Scientist: The target is the ABM domain of SchA from Streptomyces halstedii, and the binder is a 90-residue minibinder.

Target: VRVVLMLDIRDGTQAEVLDAYERMSDRVAAVPGHISDQLCQSLENPTQWLITSEWESAPEFLAWANSEEHLEMVRPLEPYVRGTHSMRYSVL

Starting binder: QREAFRARRARRRERRAARRAERGEEKDAEINEAVDEIVDEVTETYEEQNGVEVSDLEDEAAYDFARRLYKKNGPEAALEAADHFLNWSF

Predicted structure:
């Protein structure tokens, strides 16, 4: 499973978002089924970022995504972000 | 568009009710109605904002998370849970 979270970052909050991402990535590294994650910034629009992740299975991803730990981890990031779009894919 | 929304809402509620029956949760009528209303509102807002349709798998995941948090921490936590899954999963 590959997941893409597109982020519209508030102006002037890049350092805060990057710091939050590093902490989130550290926490998720030990989650069962987690393979990788990456933070990316659009070459064309500097306030458009994305996080992409890969998981061994949909059940393992859903167990994490629907956990209070995931919610609490992400909550501090929310003030820095104007909008999101999350998409989930099967890996062919 | 209004007919399409009503059909999806009805289908989602029907699927949730079937899943509640499988889990023996039919008797929690107040919780069941409240969580249905919360998740319908969140999914419909998400669809309007993003120009997409929420899949059955995604609705069921959002519902299960919202129900779990409703029972633990009440309606505001349930709203946050559904919104979180749809808009913040990675």
């Amino acid at each position: 499973v590959r997941v893409v979270l597109m982020l519209d970052i508030r102006d002037g909050t890049q350092a805060e978002v990057l710091d939050a991402y590093e902490r989130m990535s550290d926490r998720v590294a030990a989650v069962p089924g987690h393979i990788s994650d990456q933070l990316c910034q659009s070459l064309e629009n500097p306030t458009q970022w994305l996080i992409t992740s890969e998981w061994e299975s949909a059940p393992e991803f859903l167990a994490w995504a629907n956990s209070e730990e995931h919610l609490e981890m992400v909550r501090p990031l929310e003030p820095y972000v104007r909008g999101t779009h999350s998409m989930r894919y099967s890996v062919l | 568009q209004r007919e399409a929304f009503r059909a999806r809402r009805a289908r989602r509620r029907e699927r949730r009710a079937a899943r509640r029956a499988e889990r023996g949760e039919e008797k929690d009528a107040e919780i069941n109605e409240a969580v249905d209303e919360i998740v319908d509102e969140v999914t419909e807002t998400y669809e309007e904002q993003n120009g997409v349709e929420v899949s059955d798998l995604e609705d069921e995941a959002a519902y299960d998370f919202a129900r779990r948090l409703y029972k633990k921490n009440g309606p505001e936590a349930a709203l946050e849970a559904a919104d979180h899954f749809l808009n913040w999963s990675f």

Where do they meet?

Colleague: The site combines a largely helical stretch of the target, from Ala58 to Glu78, with strand residues including Leu5, Ile51 and Thr84 to Arg88. All structures and binding changes here are computed predictions, not measurements. Each trial makes a replacement in the template, the best design so far.

Scientist: Is H84Y better, worse or the same as the starting template?

Colleague: Better, by prediction, so it enters the template. In the binder's fourth helix, histidine hydrogen-bonds to target His70 and the Leu71 backbone. Tyrosine gives up those bonds, still touches Leu71 and Val74, and reaches Arg75 and Glu78, hydrogen-bonding to the latter. Its longer reach may suit this helical surface.

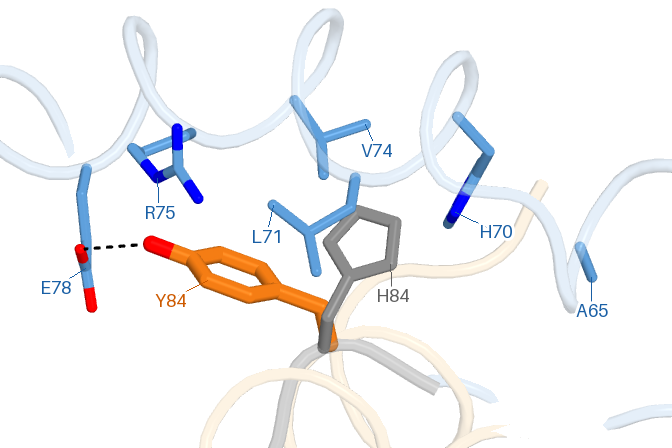
H84Y is shown near target Leu71, Val74, Arg75 and Glu78, with the old side chain gray, the new one orange and target residues blue. These views use one predicted model apiece and draw its polar contacts as dashes; the text follows the consensus of the predictions, so the two can differ.

Scientist: Would one anticipate E37D binding less well than the template?

Colleague: No, comparable binding is predicted, and the template stays. Neither acid makes a lasting target contact from this second-helix position, so side-chain length probably matters little.

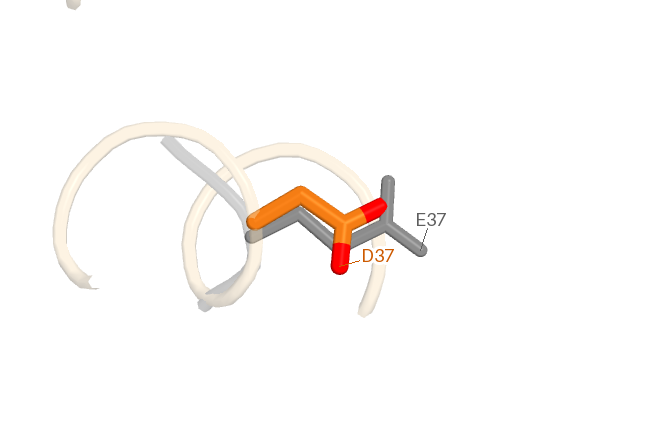
E37D is shown with no target residue close enough to draw.

Scientist: Could S89T boost binding?

Colleague: No, it is predicted to reduce it. In the binder's terminal loop, threonine retains serine's contact with target Phe61 and its hydrogen bonds to Ser86 and Arg88. Those contacts don't explain the loss, though the branched side chain may fit awkwardly.

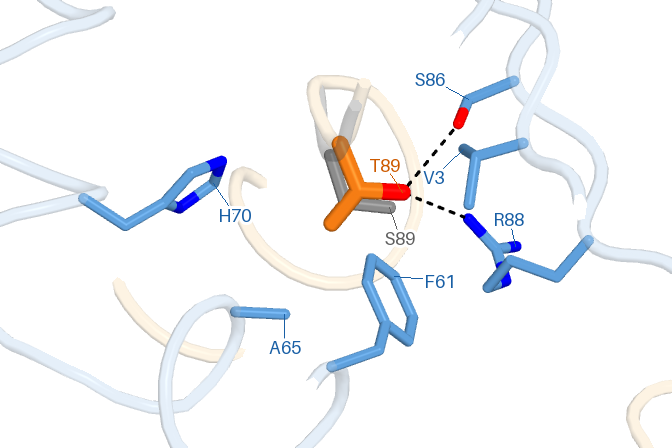
S89T is shown with target Phe61, Ser86 and Arg88.

Scientist: Would dropping A61H mean missing a better binder?

Colleague: No, predicted binding declines. The backbone of this third-helix alanine hydrogen-bonds to target Asn66, whereas histidine loses that bond and rests against Leu62. The larger ring may hinder the helix's close approach.

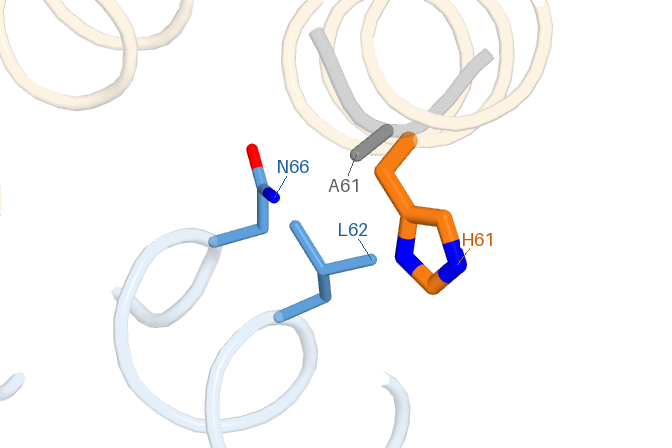
A61H is shown with target Leu62 and Asn66.

Scientist: Is Y84S an improvement or a regression?

Colleague: Neither; it is modelled on par, and tyrosine stays. Serine loses target Val74, Arg75 and Glu78 but keeps Leu71 and hydrogen-bonds to His70. A large ring thus seems optional. Histidine also bonds to His70, so that bond alone cannot explain the tie.

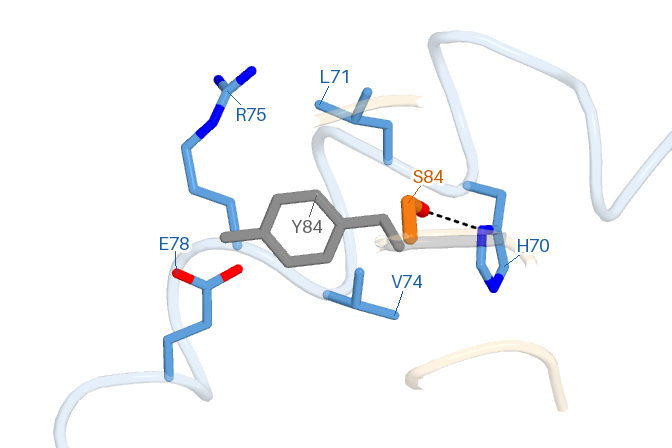
Y84S is shown with target His70, Leu71 and Glu78.

Scientist: Does S89A strengthen the binder's hold?

Colleague: Yes, the predicted hold strengthens, and Ala89 joins Tyr84 in the template. Alanine sheds serine's side-chain hydrogen bonds to target Ser86 and Arg88, while keeping the Phe61 contact and the backbone bond to Ser86. A small nonpolar group may suit the space beside that aromatic ring better than a hydroxyl does.

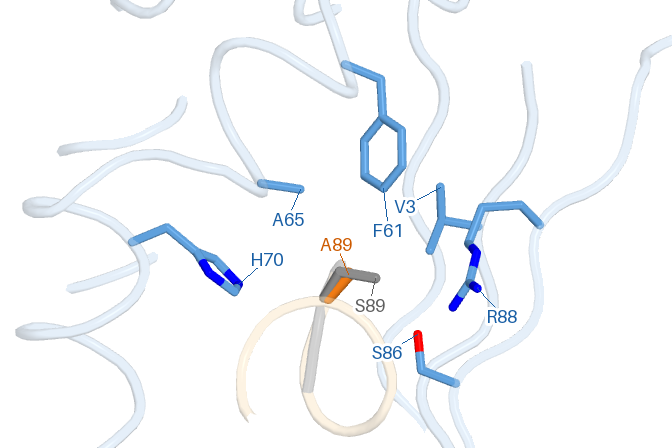
S89A is shown with target Phe61, Ser86 and Arg88.

Scientist: Is L86W better, worse or the same as the template?

Colleague: Better in the prediction, so Trp86 is carried forward. Leucine, in the fourth helix, meets target Arg88 through a backbone hydrogen bond; tryptophan lies against that arginine instead. A broad aromatic ring pairs well with a positive side chain, which may explain the gain. Elsewhere, binder Leu57 picks up target Pro59.

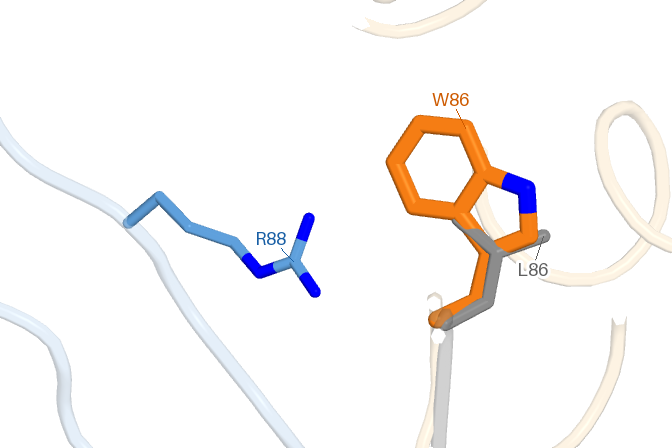
L86W is shown with target Arg88.

Scientist: Would one expect W88Y to bind less well?

Colleague: Yes, weaker binding is expected. Binder Trp88, ending the fourth helix, sits against a largely nonpolar patch of target Val74, Leu77, Glu78, Val81 and Thr84. Tyrosine touches the same residues, so the contacts give no clear reason, but its smaller ring may fill the space less fully.

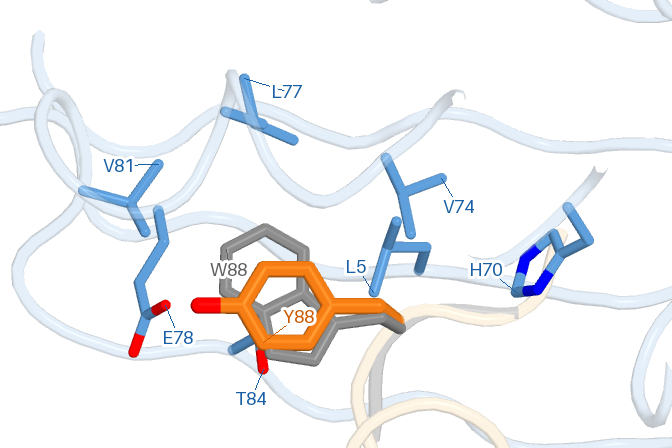
W88Y is shown with target Val74, Leu77, Val81 and Thr84.

Scientist: Could L57Y boost affinity?

Colleague: No, predicted affinity falls sharply. Leucine and tyrosine both touch target Pro59 and Leu62 from the third helix, but binder Ala61 and Phe85 lose their backbone bonds to the target. Perhaps the rigid ring shifts how the binder sits.

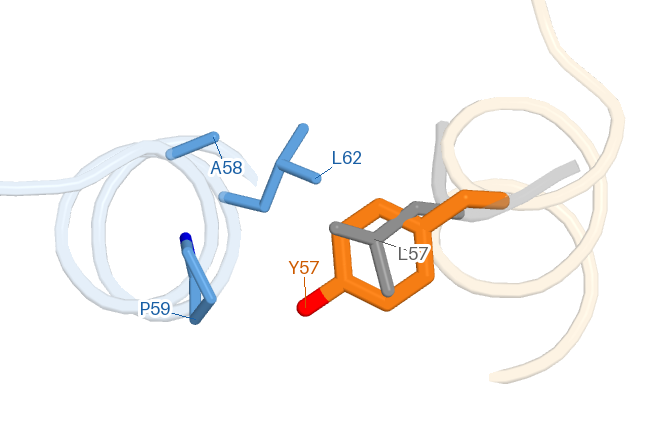
L57Y is shown with target Ala58, Pro59 and Leu62.

Scientist: If I leave out A89Y, do I miss a better binder?

Colleague: No, predicted binding is far worse. Alanine nestles against target Phe61 and Ala65. The tyrosine variant has no reliably modelled arrangement, so its contacts are unknown, and crowding is only a plausible guess.

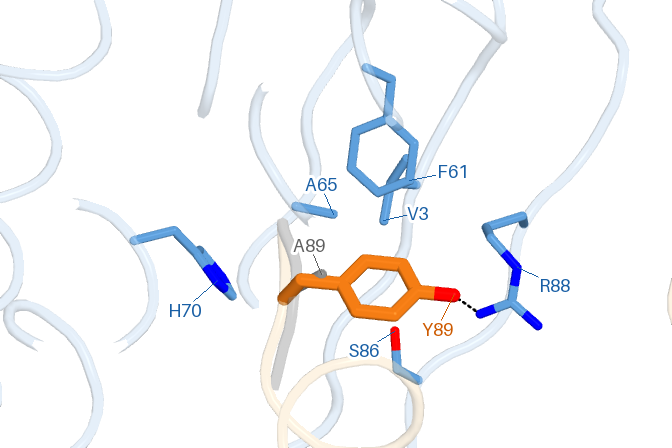
A89Y is shown with target Phe61, Ala65 and Ser86.

Scientist: Is E80D a step forward or back?

Colleague: Neither; computed binding is similar, and Glu80 stays. The shorter acid in the fourth helix loses touch with target Leu71 but preserves the salt bridge to Arg75, suggesting that the extra reach is dispensable.

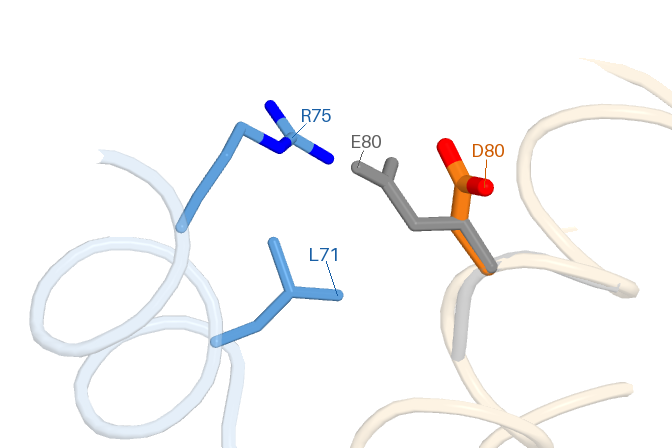
E80D is shown with target Leu71 and Arg75.

Scientist: Does Y84D tighten the hold on the target?

Colleague: No, modelled binding weakens. Like serine, aspartate touches target Leu71 and bonds to His70, giving up tyrosine's contacts with Val74, Arg75 and Glu78. Since serine is tolerated, albeit in an earlier template, the negative charge is a likelier cause than the smaller size.

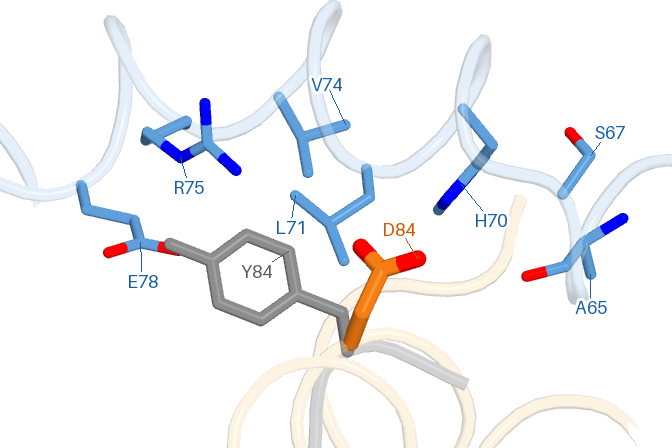
Y84D is shown with target His70, Leu71 and Glu78.

Scientist: Does W88R come out better, worse or the same?

Colleague: Far worse, by prediction. Arginine keeps the backbone bond to target His70, but of tryptophan's patch it touches only Val74. A flexible, charged chain is probably poor cover for this greasy surface. Binder Glu80 also loses its salt bridge to target Arg75.

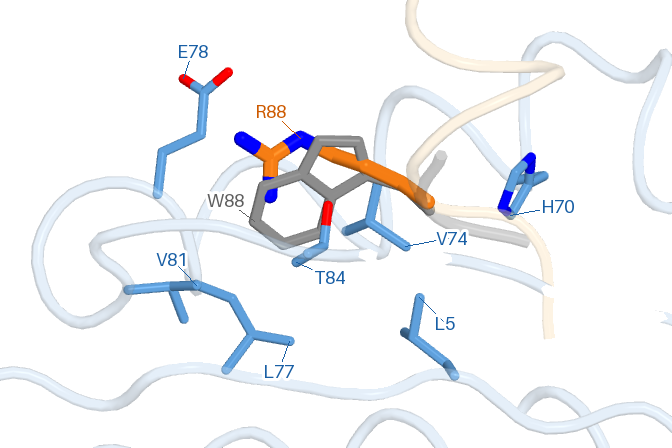
W88R is shown with target His70, Val74, Leu77 and Val81.

Scientist: Should one anticipate weaker binding with W88F?

Colleague: Yes, weaker binding is predicted. Phenylalanine reaches the same patch as tryptophan but lacks the backbone bond to target His70. Tyrosine keeps that bond and still falls short, so ring size seems the better common explanation.

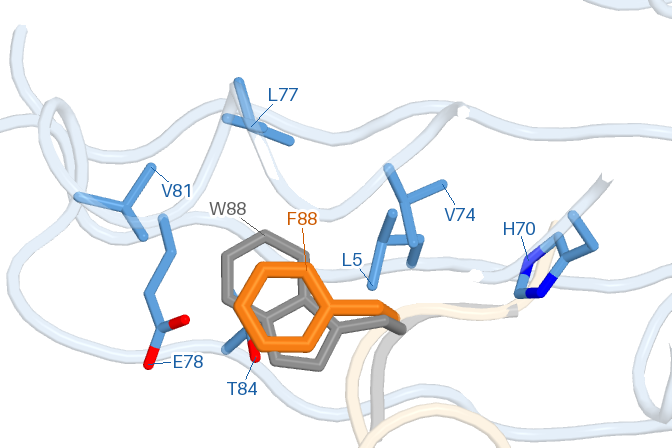
W88F is shown with target His70, Val74, Leu77 and Val81.

Scientist: Might F65A boost binding?

Colleague: No, it is expected to reduce it. From the third helix, phenylalanine spans target Asn66, Ser67, Glu68 and Leu71, while alanine reaches only Asn66. Removing the ring probably leaves that surface poorly covered.

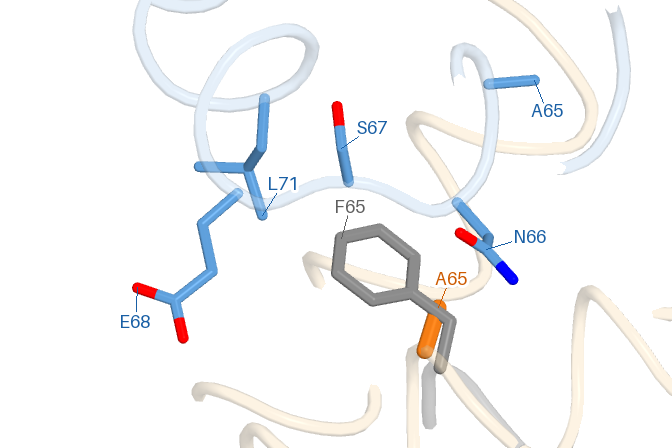
F65A is shown with target Asn66, Ser67, Glu68 and Leu71.

Scientist: Would omitting F90Y cost me a better binder?

Colleague: No, predicted binding is about the same, so Phe90 remains. Either ring at the binder's end contacts target Leu5, Met24, Ile51 and Met73. Tyrosine adds Asp37 and exchanges a backbone bond to Trp64 for bonds to Ser53 and Trp55. The shared hydrophobic contacts may be what counts.

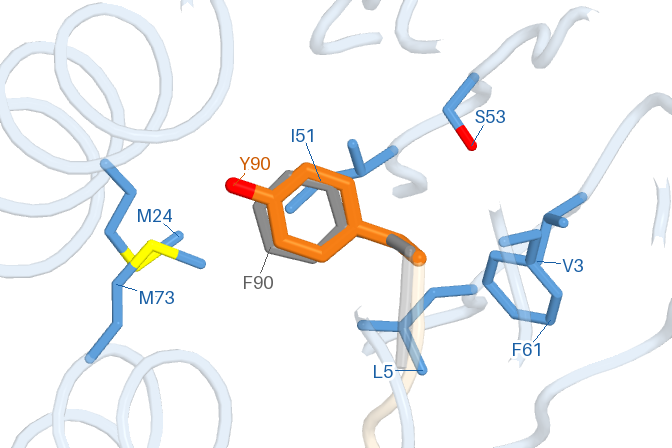
F90Y is shown with target Leu5, Met24, Ile51 and Met73.

Scientist: Is L57M an improvement or a regression?

Colleague: Neither; it is predicted on par, and leucine stays. Methionine keeps target Pro59 and Leu62 and adds Ala58. Being nonpolar and flexible, it may adapt where tyrosine cannot.

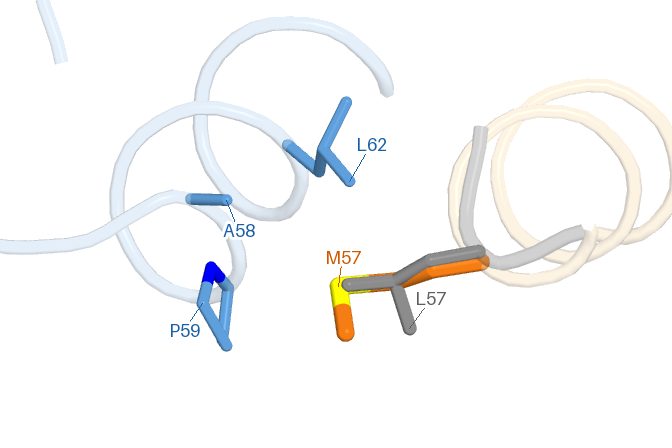
L57M is shown with target Ala58, Pro59 and Leu62.

Scientist: Does D64E strengthen binding?

Colleague: No, computed binding gets weaker. This third-helix aspartate only grazes target Asn66, and glutamate has no persistent target contact. Binder Phe90 also switches backbone bonding partners, but the contacts don't clearly explain the decline.

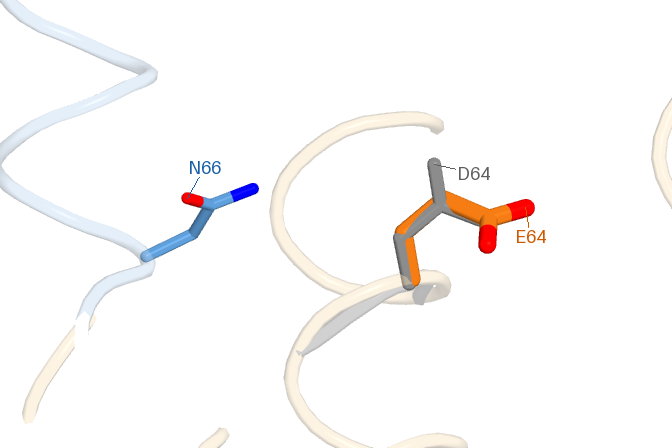
D64E is shown with target Asn66.

Scientist: Is A89P better, worse or the same as the template?

Colleague: About the same in the prediction, so alanine stays. Proline keeps target Phe61, Ala65 and the backbone bond to Ser86, and also touches His70. That fits a preference for compact, nonpolar residues here.

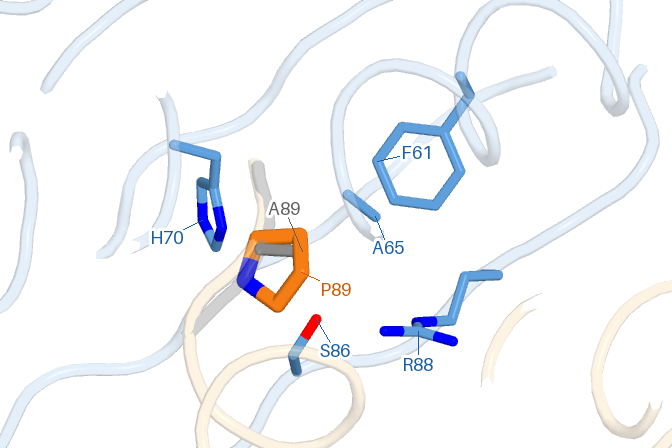
A89P is shown with target Phe61, Ala65, His70 and Ser86.

Scientist: Which design is best overall?

Colleague: The template carrying H84Y, L86W and S89A. It is predicted to bind far better than the starting design, with a confidently modelled interface.

Its sequence is: QREAFRARRARRRERRAARRAERGEEKDAEINEAVDEIVDEVTETYEEQNGVEVSDLEDEAAYDFARRLYKKNGPEAALEAADYFWNWAF

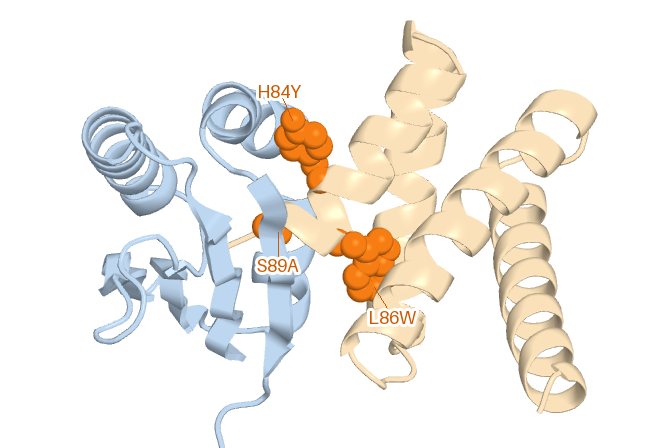
The final complex is shown with the target pale blue, the binder pale orange and the side chains changed by H84Y, L86W and S89A as orange spheres.

Scientist: So what does this target want from a binder?

Colleague: The predictions favor an interface carried by the binder's third and fourth helices and terminal loop. They prefer Trp88 on the target's nonpolar patch, Trp86 against target Arg88, and Phe65 across target Asn66 to Leu71. Binder position 84 takes tyrosine or serine, 57 leucine or methionine, 90 phenylalanine or tyrosine, and 80 either acid. Position 89 does best with compact alanine or proline.

They argue most strongly against arginine at binder position 88 and tyrosine at 57 or 89. They also disfavor smaller rings at 88, aspartate or histidine at 84, serine or threonine at 89, histidine at 61, glutamate at 64 and alanine at 65.